# Tuning a nanobody against a DUF1934 protein

The starting design is a 113-residue nanobody that sits across several strands and loops of its target, a DUF1934 domain-containing protein from Eubacteriales. Every structure and every shift in binding described here comes from computation, not experiment.

Target sequence: MPGERPALIQVVSLQRDGRQEETALRRTYSGALRSLPQGPALAYTETDEQGADTRVLLAAEAEGIRLRREGLCSTDLLLAPGQERASAYETPYGAMELTVRTHEAVWLADGQSARVRLRYDVYVAGELLSQNEIRVACRAKP

Starting nanobody: EVQLVESGGGVVQPGGSLRLSCVASRIIRRLEMVAWYRQTPGNQRDWLATIFHDDRTKYADSVKGRFTVSRDNAKNTVYLQMNSLRPEDTALYYCRDMLRQYWGQGTLVTVSS

The two are predicted to dock like this:
Amino acid sequence: MPGERPALIQVVSLQRDGRQEETALRRTYSGALRSLPQGPALAYTETDEQGADTRVLLAAEAEGIRLRREGLCSTDLLLAPGQERASAYETPYGAMELTVRTHEAVWLADGQSARVRLRYDVYVAGELLSQNEIRVACRAKP
Amino acid sequence: EVQLVESGGGVVQPGGSLRLSCVASRIIRRLEMVAWYRQTPGNQRDWLATIFHDDRTKYADSVKGRFTVSRDNAKNTVYLQMNSLRPEDTALYYCRDMLRQYWGQGTLVTVSS
Repeated sequence: MPGERPALIQVVSLQRDGRQEETALRRTYSGALRSLPQGPALAYTETDEQGADTRVLLAAEAEGIRLRREGLCSTDLLLAPGQERASAYETPYGAMELTVRTHEAVWLADGQSARVRLRYDVYVAGELLSQNEIRVACRAKP
Repeated sequence: EVQLVESGGGVVQPGGSLRLSCVASRIIRRLEMVAWYRQTPGNQRDWLATIFHDDRTKYADSVKGRFTVSRDNAKNTVYLQMNSLRPEDTALYYCRDMLRQYWGQGTLVTVSS
């Protein structure tokens, strides 16, 4: 199936919440490596302790990397290096504006694998919410 | 460890009032978006109210006019003022940090004579 292939996706995320306290999370997902019209993408689902799913899409685009999360709370961030962009944090109870400042968004791929590195800061109403680093290693399953 | 702590629950007669508090731990610098929920045994958690960073508020129809959410940024605390309480308001009440996705442990409210 040239447009979508099963993949193992390893995600390491580091987050600091403005108090310099760092949280590190390492997870492996069974997801997919996709070919979209605008470029390669990878997708996986996160499931929380209550059983709620959040679908995650990372997609390479001309200006940067799109990080989309769809669940009870949803975001659609275009992480474009050197740019500051507004985006909505959507919930069933209302939306709030996030401002995202992207330092690094790199997608390195061959036909069998991808490595993604993201560094970005998130602000709410001019104040830092989090500093984020995400590293992804994705390998298509045979 | 525990990032949010609810308090203020108790037993109250119908028509009475209670104020619940949701206090953030020191690892949460600011509560940008907090929601209150309640849960009865065997049911999912029901959304009640949300307060945003700019103090806008939103309420479920079932509690609009009776419940008020507010915050005190100096204490990193969000409150739920509950007035005109009814027996059907009996539940375990939770606060949730909607951005960081933390839940509190809950505080029990019982409305009975």

Residues are numbered sequentially along each chain, not by an antibody scheme. The nanobody's first binding loop, CDR1, reaches the target loop around Arg19 and Glu21. It also supplies Arg30, which forms a salt bridge with target Glu127, and Met33, which rests on target Tyr89, Thr91 and Met96. CDR2 lies over target Tyr93, Gly94, Met96 and Val124, while CDR3 meets Tyr89 and Leu129. The nanobody's framework joins in too, with Tyr37 and Trp47 both touching target Tyr93.

Each candidate is built on the current lead, the best design so far, and compared with it.

## 1. R30Y

Given R30Y, the model expects weaker binding. In CDR1, Arg30 pairs with target Glu127 and hydrogen-bonds to the backbone of Val124, whereas tyrosine finds no lasting partner. Nearby contacts with target Arg19 and Glu21 also disappear. Removing a positive charge beside an acidic residue is a likely cause, and the starting design remains the lead.

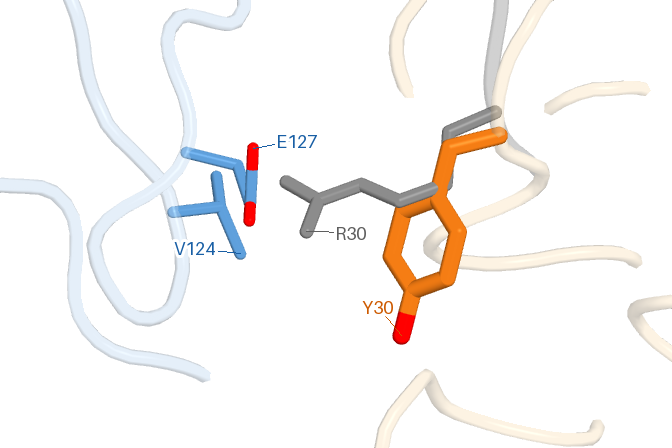
R30Y beside target Val124 and Glu127, with the old side chain in gray, the new one in orange and target residues in blue. These views use one predicted model apiece and draw its polar contacts as dashes; the description keeps to bonds found in a majority of the models.

## 2. E32W + Q101Y

With E32W + Q101Y installed, the nanobody is predicted to bind about as well as before. In CDR1, Trp32 extends the old contact with target Val124 to Glu127 and Leu129. In CDR3, Tyr101 settles against target Cys73 and hydrogen-bonds to its backbone, where glutamine only grazed the surface. Other CDR1 links to target Arg19, Glu21 and the Val124 backbone are lost, perhaps offsetting the gains. The lead is unchanged.

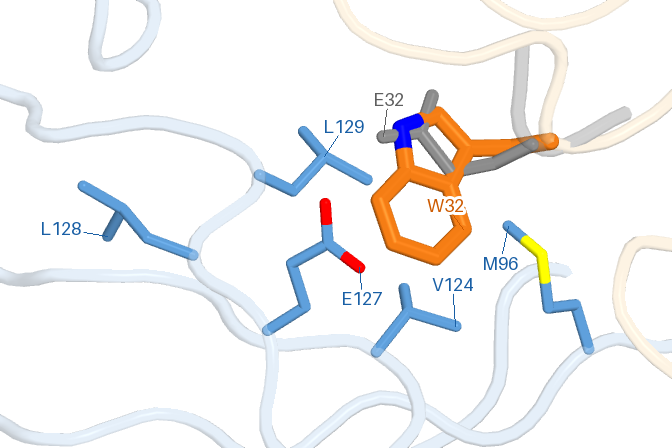
E32W with target Met96, Val124, Glu127, Leu128 and Leu129.

## 3. I27Y + R100I

For I27Y + R100I, predicted binding moves downward. Ile27 in CDR1 leans on target Glu21, and Arg100 in CDR3 skims target Leu129, but neither replacement holds a contact. The binder's Arg30 also loses part of its hold on target Val124 and Glu127. Either mutation could be responsible, and neither is kept.

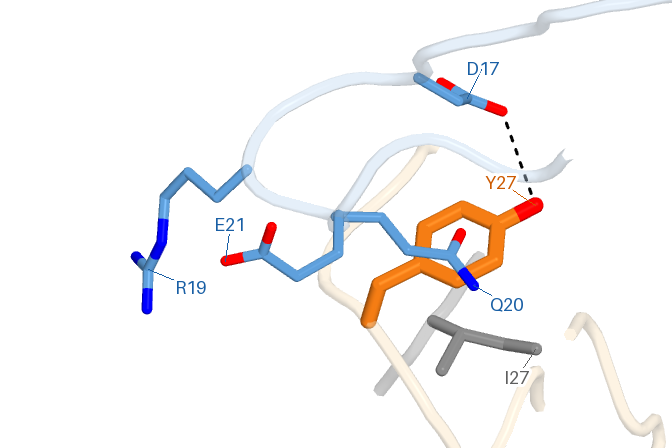
I27Y near target Asp17, Arg19, Gln20 and Glu21.

## 4. I27Y + M98R

The sequence containing I27Y + M98R is predicted to bind far more loosely, and it is dropped. The model cannot place it reliably on the target, so there are no new contacts to read. In the lead, Met98 of CDR3 lies against target Tyr93 and makes a backbone hydrogen bond to Tyr89. Burying a charge among these rings may be costly, though I27Y could share the blame.

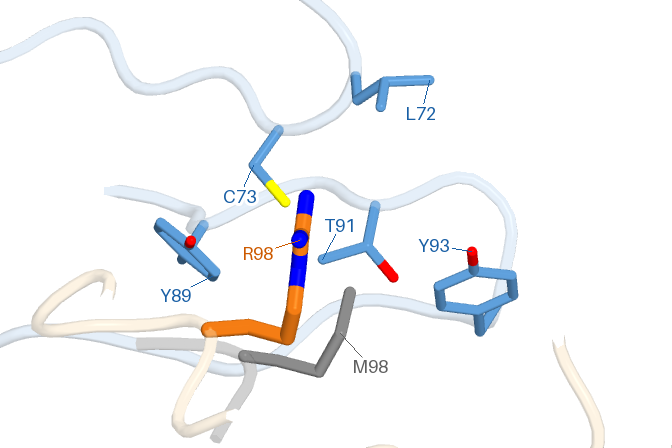
M98R with target Leu72, Cys73, Tyr89, Thr91 and Tyr93.

## 5. R26Y

Per the model, R26Y probably leaves recognition of the target intact. Arg26 in CDR1 makes a backbone hydrogen bond to target Arg19, but also brings like charges together. Tyrosine gives up the contact, and binder Ile27 and Tyr37 lose interactions as well. Relief from repulsion may balance those losses. The current lead stays.

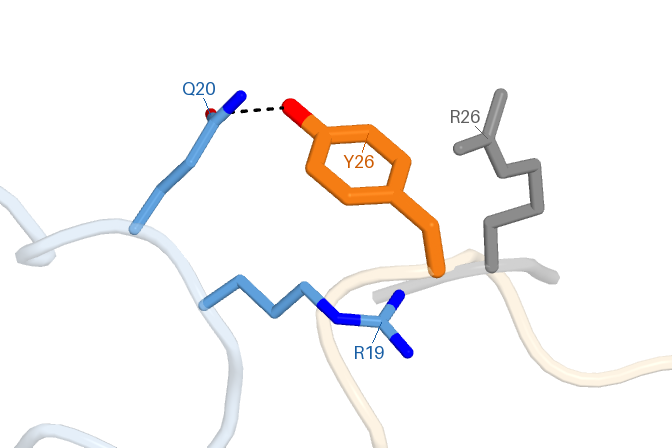
R26Y beside target Arg19 and Gln20.

## 6. T50D + K58R

Given T50D + K58R, the model expects greatly diminished binding and finds no trustworthy arrangement of the complex. Both CDR2 positions face target Tyr93 in the lead, Lys58 lying against it and Thr50 just brushing it. Aspartate may be hard to strip of water beside that ring, or arginine may fit poorly. The pair is discarded.

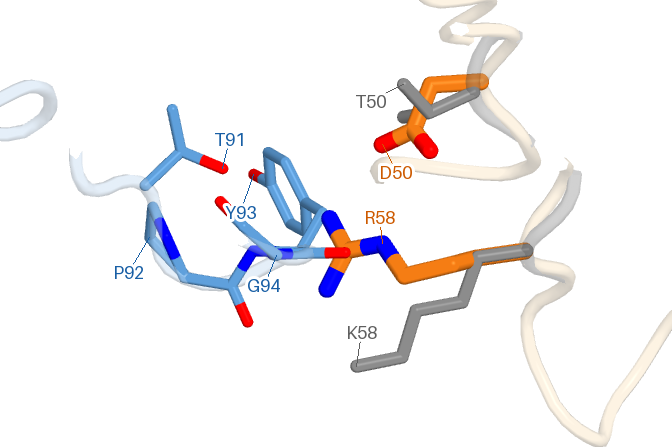
T50D + K58R laid onto the current lead's pose, near target Thr91, Pro92, Tyr93 and Gly94.

## 7. M98F + Q101F

With M98F + Q101F in CDR3, the nanobody is expected to be a poorer binder. Phe98 keeps methionine's interactions with target Tyr89 and Tyr93 and adds Leu72 and Cys73. Phe101 sits more firmly on target Cys73 than glutamine did, and binder Met33 now reaches target Tyr93. These added contacts do not explain the decline, and the candidate is set aside.

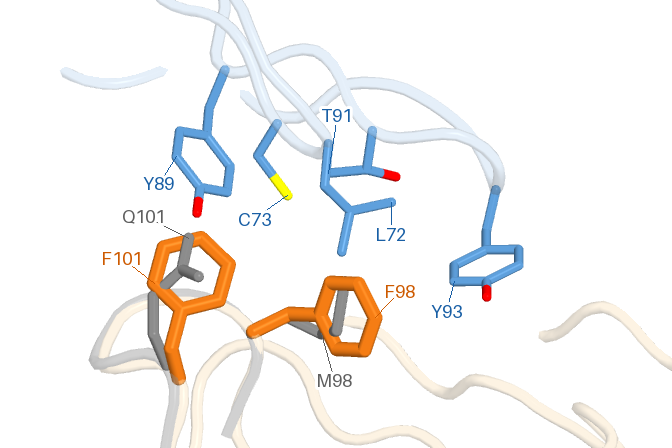
M98F + Q101F with target Leu72, Cys73, Tyr89, Thr91 and Tyr93.

## 8. R26H + R30K

The sequence containing R26H + R30K has roughly unchanged predicted affinity, so the lead stands. His26 loses the backbone hydrogen bond to target Arg19. Lys30 keeps the salt bridge to target Glu127 but not the bond to Val124, while binder Arg29 gains a hydrogen bond to the backbone of target Gly18. Read alongside R30Y, this suggests that positive charge matters more at position 30 than arginine's particular shape.

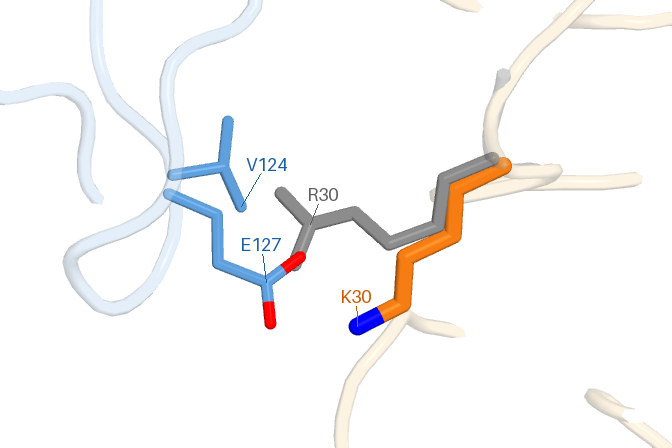
R30K beside target Val124 and Glu127.

## 9. I27S

According to the model, I27S probably makes little difference to recognition. The small serine only skirts target Asp17 and Glu21, giving up isoleucine's closer fit against Glu21, and contacts around target Tyr93 shuffle. A hydrophobic side chain seems dispensable beside this charged loop, but serine offers no advantage and is not adopted.

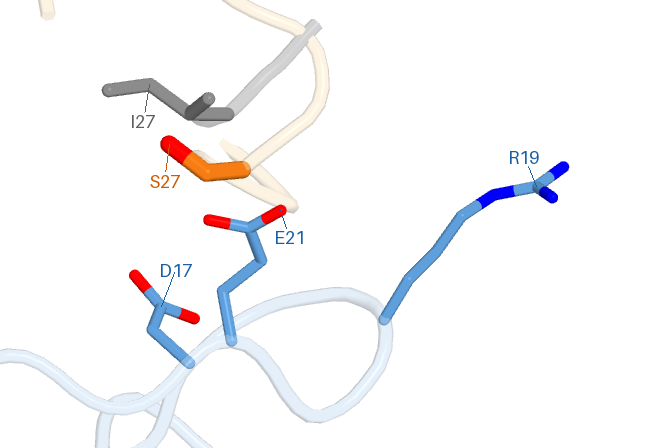
I27S near target Asp17, Arg19 and Glu21.

## 10. I27R + M33I

For I27R + M33I, predicted binding moves sharply upward, and this candidate becomes the current lead. Arg27 lies against target Glu21 as isoleucine did, now with a complementary charge. Ile33 retains target Tyr89 and Met96 but lets go of Thr91, and neighboring binder Glu32 gains contact with target Met96.

Isoleucine is less flexible than methionine and may sit on this hydrophobic patch at a lower entropic cost. Still, the contact changes are modest for so large a gain, and neither mutation can be credited alone.

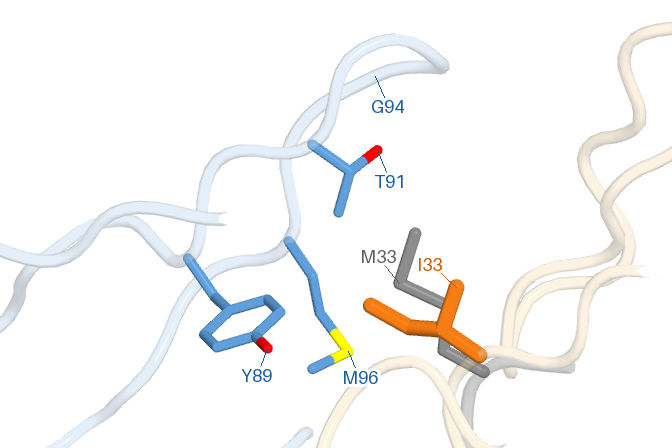
M33I with target Tyr89, Thr91, Gly94 and Met96.

## 11. R27Q + R96Y

Given R27Q + R96Y, the model expects essentially unaltered binding. Gln27 hydrogen-bonds to target Glu21, where arginine rested against it. In CDR3, Tyr96 forfeits Arg96's salt bridge to target Asp48. Elsewhere, contacts appear with target Leu128 and Cys73, and a hydrogen bond to Tyr93 goes. Neither arginine looks essential, although opposing effects could cancel. The lead keeps both.

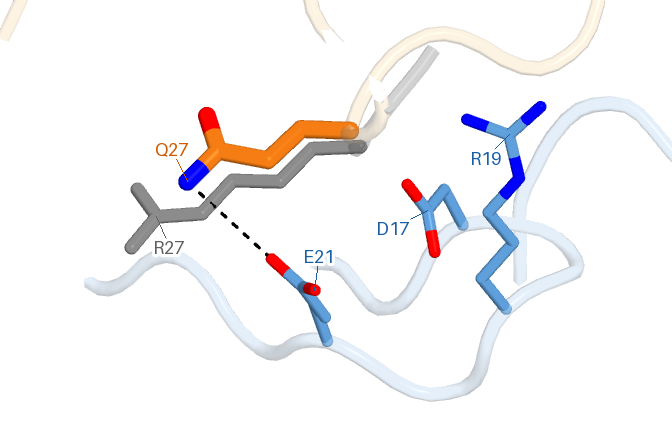
R27Q near target Asp17, Arg19 and Glu21.

## 12. E32W

With E32W installed alone, the nanobody is predicted to be a better binder, and the mutation is carried forward. Where Glu32 touched target Met96, tryptophan spreads across Met96, Val124, Glu127 and Leu129, although binder Arg30 loses its hydrogen bond to target Val124.

The broad ring plausibly covers more hydrophobic surface while removing a negative charge near target Glu127. The same mutation brought no net gain alongside Q101Y in the starting design, so its value appears to depend on the surrounding sequence.

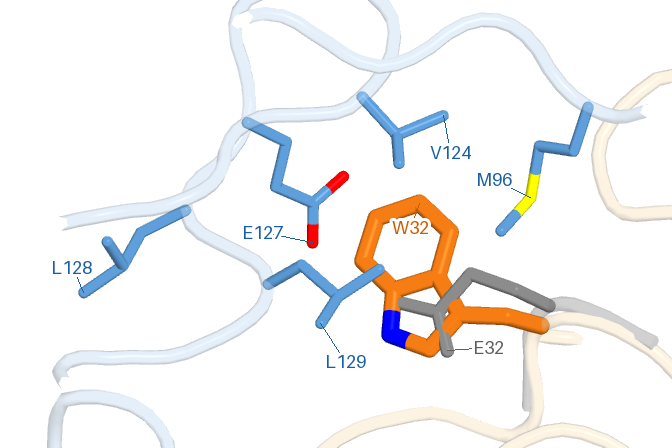
E32W beside target Met96, Val124, Glu127, Leu128 and Leu129.

## 13. L99I + Q101Y

The sequence containing L99I + Q101Y is computed to bind more tightly and takes over as the current lead. Ile99 preserves leucine's contact with target Tyr89 and Leu129, though not its backbone hydrogen bond to Tyr89. Replacing a barely engaged glutamine, Tyr101 lies along target Leu72 and Cys73 and hydrogen-bonds to the Cys73 backbone. A firmer CDR3 hold on that loop is a reasonable explanation, but the mutations' separate contributions are unknown.

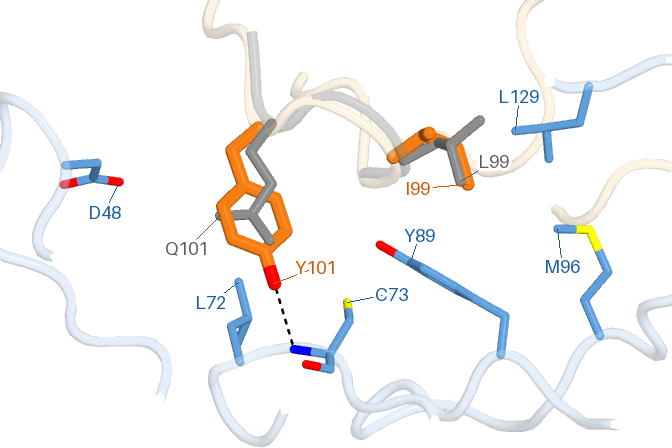
L99I + Q101Y with target Asp48, Leu72, Cys73, Tyr89, Met96 and Leu129.

## 14. R100K + Y101K

Per the model, R100K + Y101K probably leaves recognition much as it is. Lys100 maintains arginine's hydrogen bond to target Gln15. Lys101 still touches target Leu72 and Cys73, but hydrogen-bonds to Tyr89 instead of the Cys73 backbone. Its long carbon chain and polar tip may substitute for tyrosine's ring and hydroxyl. The lead does not change.

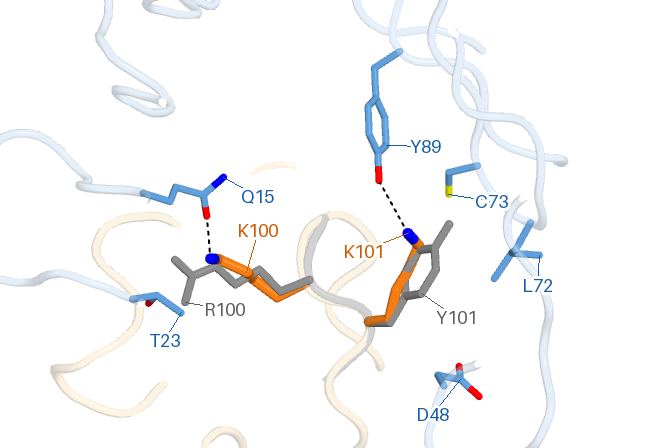
R100K + Y101K with target Gln15, Thr23, Asp48, Leu72, Cys73 and Tyr89.

## 15. T50G + F52T

Given T50G + F52T, the model expects reduced binding. Both CDR2 side chains shrink: Gly50 hardly reaches target Tyr93, which threonine rested against, and Thr52 keeps Tyr93 but loses phenylalanine's coverage of Gly94 and Ala95. Binder Tyr37 also loses its hydrogen bond to target Tyr93, and binder Tyr101 slips off target Leu72. New CDR1 contacts apparently cannot make up for the looser fit, and the pair is rejected.

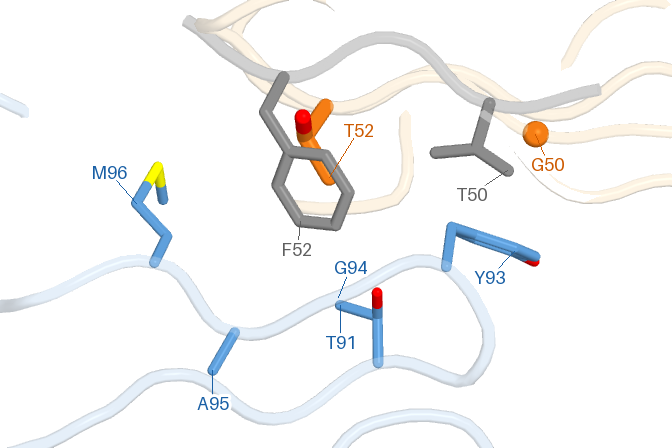
T50G + F52T with target Thr91, Tyr93, Gly94, Ala95 and Met96.

## The final design

Candidate 13 is the best design overall. It carries I27R + E32W + M33I + L99I + Q101Y, has a confidently modelled interface, and is predicted to bind far better than the starting nanobody.

Final sequence: EVQLVESGGGVVQPGGSLRLSCVASRRIRRLWIVAWYRQTPGNQRDWLATIFHDDRTKYADSVKGRFTVSRDNAKNTVYLQMNSLRPEDTALYYCRDMIRYYWGQGTLVTVSS

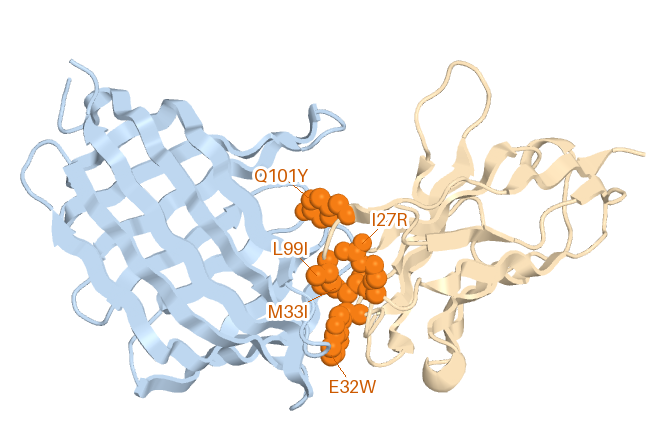
The whole final complex, with the target in pale blue, the binder in pale orange and side chains that differ from the start as orange spheres.

## What this target wants from a binder

The predictions favor hydrophobic cover over the target's strand residues Tyr89, Met96, Val124 and Leu129. The binder provides it through a large aromatic at position 32 and branched aliphatic side chains at 33 and 99. Only Trp32 shows its benefit as a lone mutation; the isoleucines each arrive with a partner.

Around target Tyr93, the predictions favor keeping the enclosure formed by binder Tyr37, Trp47, Thr50, Phe52 and Lys58. At the target's Leu72 and Cys73 loop, they favor retaining binder Met98 and giving position 101 a nonpolar body with a hydrogen-bonding tip, as in tyrosine or lysine.

Among the polar contacts, a positive charge at binder position 30 appears to suit target Glu127. Arginine or glutamine at 27 can engage target Glu21, and arginine or lysine at 100 can reach target Gln15. Binder position 26 looks tolerant.

The predictions argue against tyrosine at 30 and against shrinking 50 and 52 together. They also disfavor the pairs containing tyrosine at 27, aspartate at 50, or arginine or phenylalanine at 98, although blame within each pair is unresolved. As the phenylalanine pair shows, touching more of the target does not by itself improve predicted binding.